Designing a minibinder against AP complex subunit sigma

How does a small helical protein grip a surface where charged groups sit beside oily ones? Covering a nonpolar patch is generally favorable, but taking water away from a neighboring charge is costly unless that charge finds a partner. This is the problem posed by our site on AP complex subunit sigma from Decapoda. Every structure here is computed, and every effect is a model's assessment of the interface, not a measurement.

Here is the target sequence: MMHYLLIASKSGNIQFSHYFTYITPSSRTPIEARVITKCLGAEKDACHFLEDGDHTLIFRWFGPCLFIVAADHTENEIMIYEFLSLYVGALHRYFGKFSERHVLLNIDRLHMVLEEMVVGGELVESSIRNALTPIQVLDTVSSR

And here is our 64-residue starting binder: NKEELKKERIKRLLKFIILLLKLLIKMIKEAKKGKDNPPSPKEFIEVFQLIIQYAERIIKIFNQ

Folding the sequences together gives this model.
């Protein structure tokens, strides 16, 4: 199962977090800082996979933003990497151009897409069109 | 702790419902203004259907 997804800047500042499994709020800041630092330090490797305790970290750069997913060691890492591609593909389709500003201004929309795609740490919706439906409904008046 | 995870998901889904309710208020105001291209009845139905879907997910979480 997947446990959380993080979005961070090049400087290592966290911009977004979404937890699929419960982690106590007091534990989140140290985990986020450690995980982001590990992934930033590994950017030269051809492999975008790292270990962090009982979790495997899968990470990708998309524009100026670093996307990180933590999953159980038993998860199919290739499927998790493709999930990141689907999620970023959905965000790119919705925003046209993805940037740090879009993350900061659209926190709720980022959560809404994840709530369609992932249930109980499992990918349940792989259609970008279906995953985007709720946030496209939110645009009904603003697109007029 | 499963109970705290349920609380987090319920709070998030309630926030989504509030966003959609705020959208409905905005759609009603636009329809009352008589502007060119007001929100259609189909668009109102889509917003209501999504609110219902989120409310149903909340009920399912309570029953888990």
């Amino acid at each position: 199962m997947m446990h959380y997804l993080l979005i961070a800047s090049k400087s290592g500042n966290i911009q977004f977090s979404h937890y699929f499994t419960y982690i106590t709020p007091s534990s989140r800041t140290p985990i986020e800082a450690r995980v982001i630092t590990k992934c930033l330090g590994a950017e030269k490797d051809a492999c975008h996979f790292l270990e962090d305790g009982d979790h495997t970290l899968i990470f990708r750069w998309f524009g100026p933003c670093l996307f990180i997913v933590a999953a159980d060691h038993t998860e199919n890492e290739i499927m998790i990497y493709e999930f990141l591609s689907l999620y970023v593909g959905a965000l790119h389709r919705y925003f046209g151009k993805f940037s740090e500003r879009h993350v900061l201004l659209n926190i709720d929309r980022l959560h809404m897409v994840l709530e369609e795609m992932v249930v109980g740490g499992e990918l349940v919706e792989s259609s970008i069109r279906n995953a985007l439906t709720p946030i496209q409904v939110l645009d009904t008046v603003s697109s007029r | 702790n499963k109970e705290e995870l349920k609380k987090e998901r319920i709070k998030r889904l309630l926030k989504f419902i509030i966003l959609l309710l705020k959208l409905l208020i905005k759609m009603i105001k636009e329809a009352k203004k008589g502007k060119d291209n007001p929100p259609s009845p189909k668009e109102f139905i889509e917003v209501f259907q999504l609110i219902i879907q989120y409310a149903e997910r909340i009920i399912k979480i309570f029953n888990q």

The target offers an aromatic stretch from Tyr19 to Tyr22, an acidic helix carrying Asp108, Glu115 and Glu116 around Met112, and a nonpolar patch from Pro134 to Val141, followed by Arg144. The binder meets these with two helices joined by a loop. Each mutant is made from, and compared with, the best design so far, which we call the parent.

1. We begin with E4K+E8D+L13K+L20I, and predicted affinity falls sharply. In the parent's first helix, Glu4 and Glu8 lie against target Tyr22, Glu8 pairs with target Arg28, Leu13 grazes target Glu115, and Leu20 meets target Leu138. The mutant cannot be placed reliably. The shorter aspartate may struggle to reach the arginine, but any of these swaps could contribute.

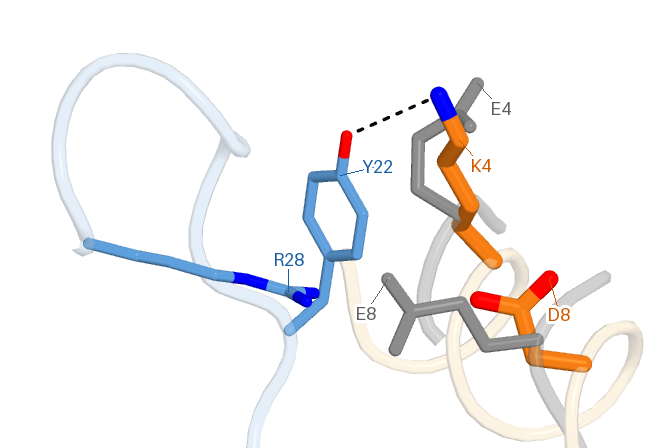
E8D+E4K near target Tyr22 and Arg28, with old side chains in gray, new ones in orange and target residues in blue. Only one of the repeated predictions is pictured each time, with dashes for its possible hydrogen bonds; the text counts only contacts that most of the models share.

2. N1Q+K15R+M27I+E43I is strongly disfavored by the calculation. The parent's Asn1 touches target Tyr22 and its Met27 covers target Thr140 and Val141, while its Lys15 and Glu43 form salt bridges with target Asp108 and Arg144. No dependable complex emerges. One plausible cost is that isoleucine offers the arginine no opposite charge.

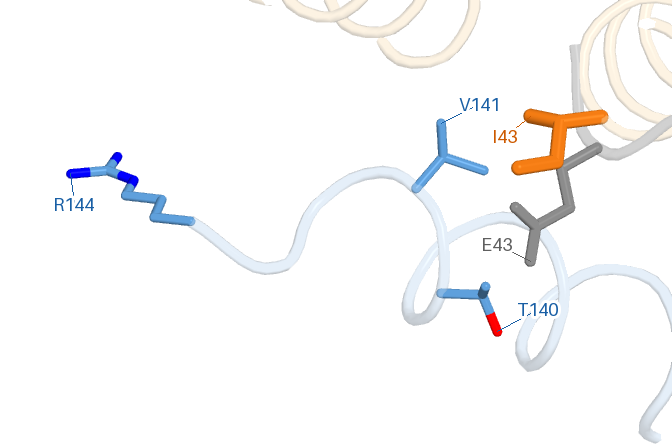
E43I beside target Thr140, Val141 and Arg144.

3. E4M+F16K is predicted to bind much more weakly. Binder Glu4 rests on target Tyr22, and binder Phe16, midway along the first helix, spans target His111, Met112 and Glu115. The new contacts are uncertain, but replacing a broad aromatic face with a charge probably sacrifices central packing.

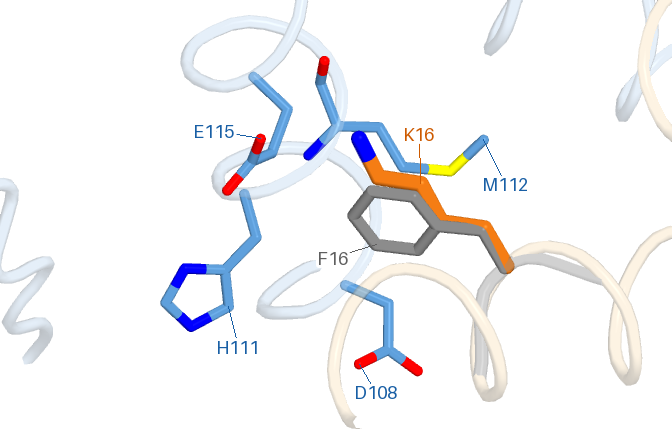
F16K overlaid on the parent complex, with target Asp108, His111, Met112 and Glu115.

4. With L5F+K15N+V47L+Y54A, predicted affinity falls steeply. The parent sets Leu5 against target Thr21 and Tyr22, and Lys15 against target Asp108; its second helix puts Val47 on target Val137 and Tyr54 on target Met112. With no trustworthy structure for the mutant, we cannot separate the loss of a charge and a ring from the two nonpolar enlargements.

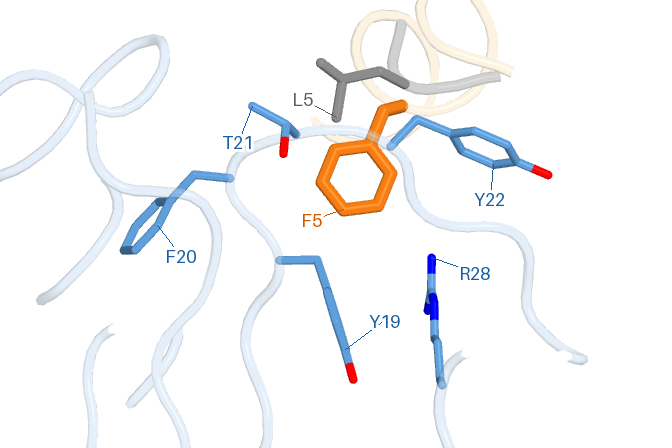
L5F beside target Tyr19 through Tyr22 and Arg28.

5. K15H+Y54H is expected to reduce affinity greatly, and its position on the target is unresolved. Histidine is mostly neutral, so it may be a poor substitute for lysine opposite target Asp108. It also offers target Met112 less nonpolar surface than tyrosine does. The starting design remains our parent.

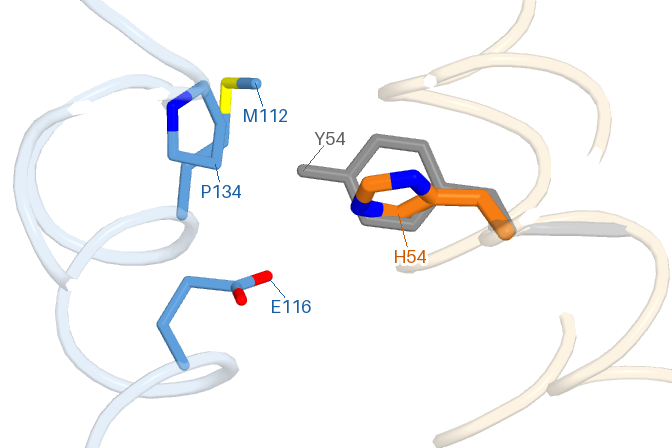
Y54H overlaid on the parent complex, with target Met112, Glu116 and Pro134.

6. L5W+M27L+E30D+Q53K is predicted to bind more tightly, and all four swaps enter the parent. Binder Trp5 keeps leucine's contacts with target Thr21 and Tyr22 and extends to Tyr19 and Phe20. On the binder's second helix, Lys53 pairs with target Glu116, where glutamine has no lasting partner; binder Tyr54 gains a hydrogen bond to that glutamate, and binder Arg57 gains one to the backbone of target Glu115. There are losses too: binder Leu27 keeps only target Val141, and binder Asp30 leaves that valine and just brushes target Arg144. Binder Glu4 and Glu8 leave target Tyr22, and binder Arg9 parts from target Glu115. The wider aromatic contact and new charge pair plausibly outweigh these.

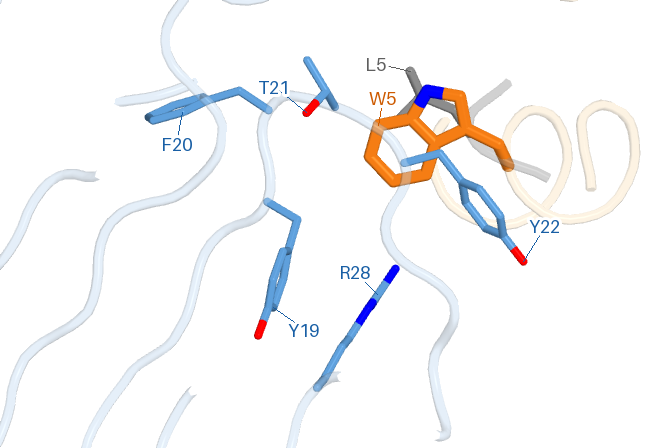
L5W beside target Tyr19 through Tyr22 and Arg28.

7. The calculation heavily disfavors R12D+L19A+N37S+Y54L. The parent's Arg12 lies against target His18 and pairs with target Glu115, and its Leu19 touches target Asp108. Its Asn37 backbone hydrogen-bonds to target Arg144, and its Tyr54 engages target Met112 and Glu116. The mutant has no reliable placement; repulsion between its Asp12 and target Glu115 is one suspect among several.

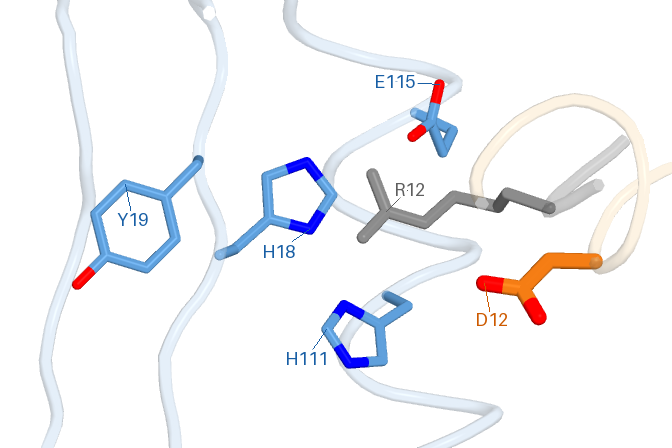
R12D among target His18, Tyr19, His111 and Glu115.

8. W5L alone makes predicted affinity fall sharply. Tryptophan covers target Tyr19 through Tyr22, whereas restoring the original leucine leaves no convincing complex. This isolates binder position 5 and suggests that the current parent depends on the large indole ring.

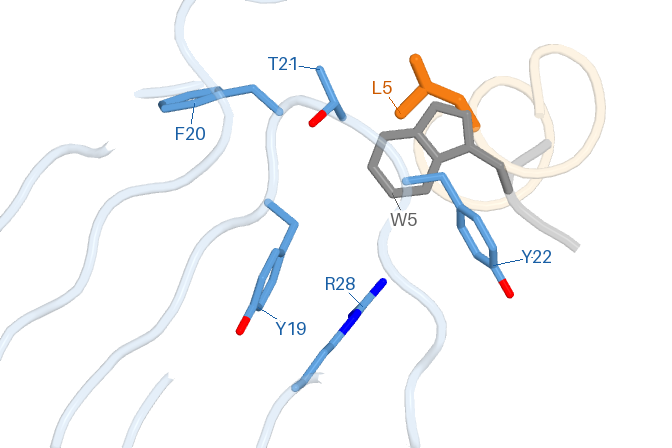
W5L beside target Tyr19 through Tyr22 and Arg28.

9. W5E is predicted to bind far more weakly. Binder Glu5 still touches target Thr21 and Tyr22, and binder Glu4 returns to that tyrosine, but target Tyr19 and Phe20 are no longer contacted. Since both an oily and a charged replacement lose, tryptophan's size and flat shape seem to matter.

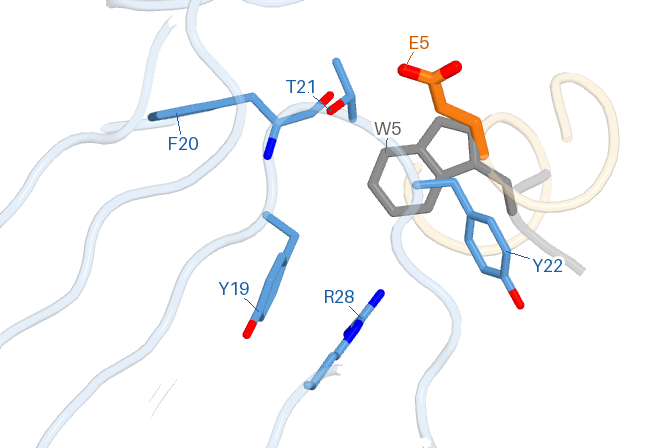
W5E beside target Tyr19 through Tyr22 and Arg28.

10. K26I is expected to reduce affinity markedly. Late in the first helix, the parent's Lys26 lies along target Ser142 and hydrogen-bonds to the backbone of target Arg144. The mutant's arrangement is uncertain, but isoleucine's short, branched side chain cannot donate that bond, which may explain the loss.

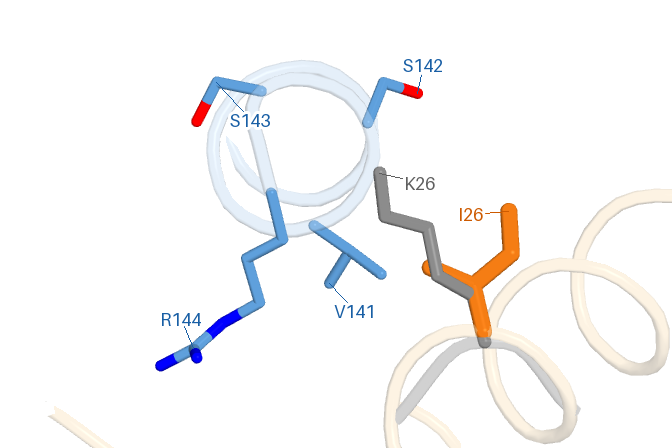
K26I overlaid on the parent complex, with target Val141 through Arg144.

11. For L50N+K53N, predicted affinity falls a long way. Binder Leu50 covers target Pro134 and Val137, and binder Lys53 pairs with target Glu116. No clear binding geometry remains, and the small, neutral, polar asparagine seems ill suited to either job.

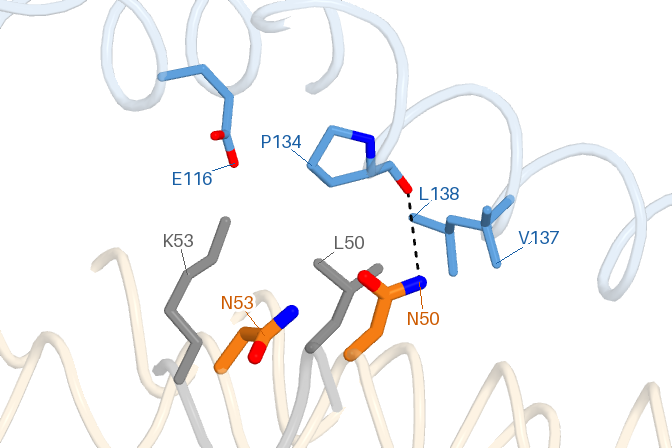
L50N+K53N facing target Glu116, Pro134, Val137 and Leu138.

12. E8N+L27D is strongly disfavored by the calculation. The first swap removes the charge that pairs with target Arg28, and the second puts a carboxylate where leucine meets target Val141. Either could be costly, and there is no dependable structure to help us decide.

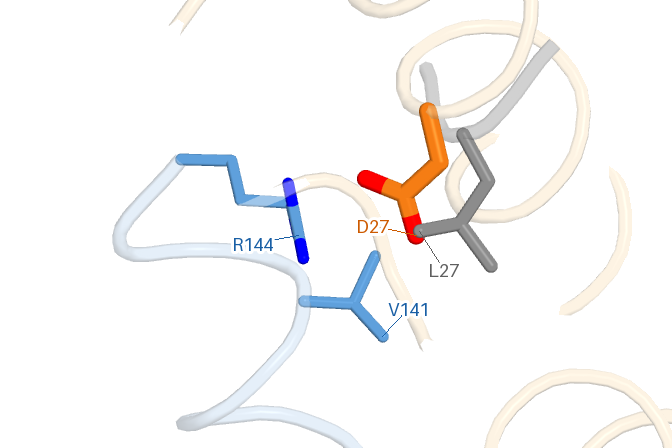
L27D overlaid on the parent complex, with target Val141 and Arg144.

13. K26E+P39W is predicted to bind much more weakly. The parent's Lys26 reaches target Ser142 and the Arg144 backbone, while its loop residue Pro39 rests against that arginine. The mutant's contacts are unresolved. Glutamate, like isoleucine, lacks lysine's hydrogen-bond donor, though a bulky tryptophan could also disturb the loop.

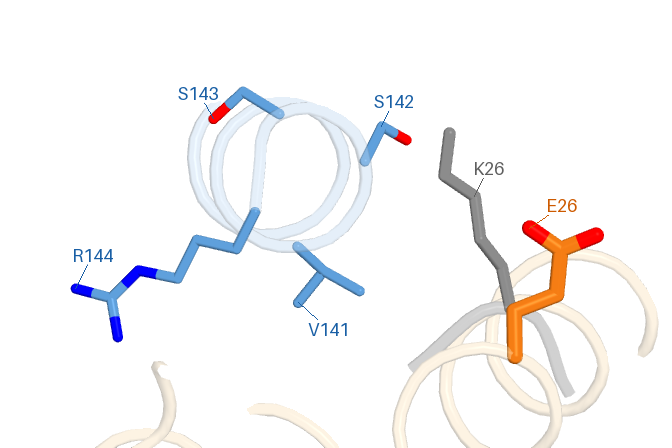
K26E alongside target Val141 through Arg144.

14. S40Q+K53D is expected to reduce affinity substantially. Binder loop position 40 has no persistent target partner before or after. Binder Asp53 loses the salt bridge to target Glu116, and the hydrogen bonds gained by binder Tyr54 and Arg57 disappear, although binder Arg9 regains target Glu115. Reversing the charge beside an acidic helix is the likelier cause.

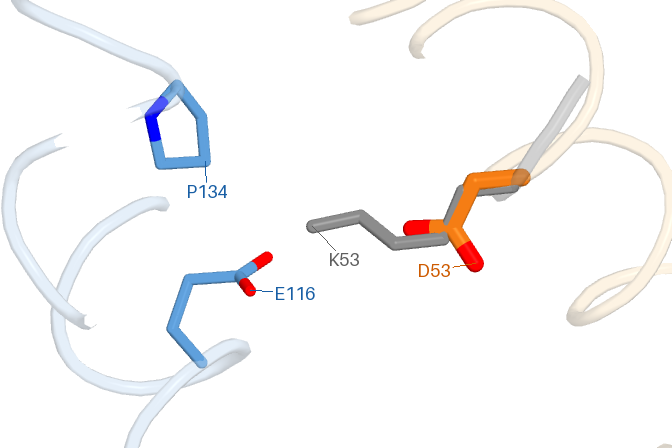
K53D near target Glu116 and Pro134.

15. With K15R+L23A, predicted affinity rises, and we carry both swaps forward. In the current parent, Lys15 has no stable target contact; arginine only grazes target Asp108. Binder Ala23 keeps target Val141 but gives up Leu138, while binder Lys26 gains contact with that valine and binder Glu4 with target Tyr22. A smaller side chain may let the helix settle differently, but neither swap is tested alone.

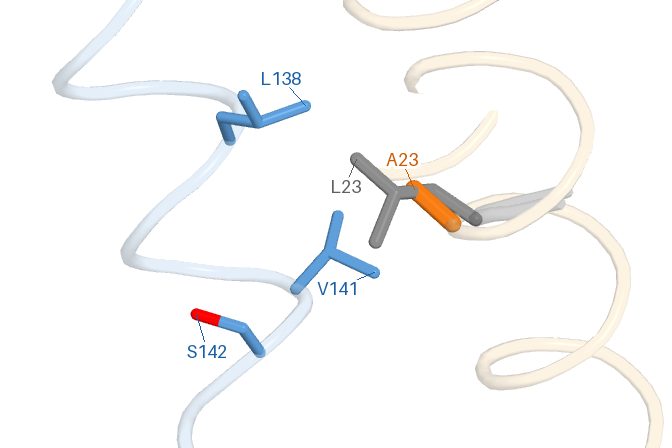
L23A facing target Leu138, Val141 and Ser142.

16. N37K is favored by the calculation and is kept. The parent's Asn37, in the loop, now has no consistent target partner, and lysine merely brushes target Arg144. Binder Leu27 and Asp36 gain contact with that arginine, binder Leu13 takes over from Arg12 in packing against target Glu115, and binder Lys26 leaves target Val141 and Ser142. The new lysine's own contact does not explain the gain, which may be indirect.

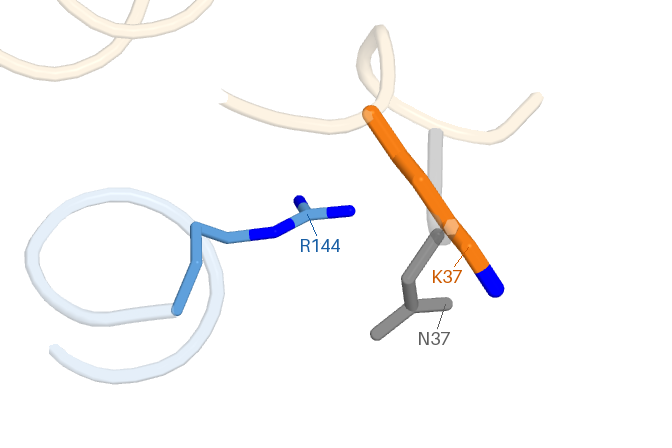
N37K near target Arg144, with the previous binder overlaid on the new complex.

Our best design therefore carries L5W+K15R+L23A+M27L+E30D+N37K+Q53K. It is predicted to bind far more tightly than the start, with a confidently modelled interface.

Its sequence is: NKEEWKKERIKRLLRFIILLLKALIKLIKDAKKGKDKPPSPKEFIEVFQLIIKYAERIIKIFNQ

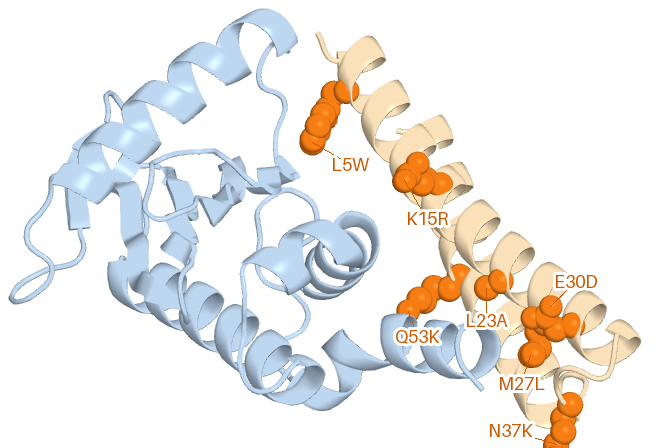
The whole final complex, with the target in pale blue, the binder in pale orange and side chains that differ from the start as orange spheres.

So what does this target want? At its aromatic stretch, the predictions favor tryptophan at binder position 5, with binder Glu8 nearby to pair with target Arg28. Along its acidic helix, they favor positive side chains: binder Arg15 for target Asp108, binder Arg12 for target Glu115, and binder Lys53 and Arg57 for target Glu116. Among these charges, the binder's aromatic Phe16 and Tyr54 cover target Met112.

On the nonpolar patch, the favored binder places leucines at 19, 20, 27 and 50, valine at 47 and a small alanine at 23, while its Asp36 and Glu43 pair with target Arg144. Lysine is preferred over isoleucine at binder position 26 and over asparagine at 37, though the final contacts do not show why.

The predictions argue most directly against replacing the binder's Trp5 or Lys26. More tentatively, since those swaps come in groups, they argue against acids at binder positions 12, 27 and 53, polar side chains at 16 and 50, and giving up tyrosine at 54.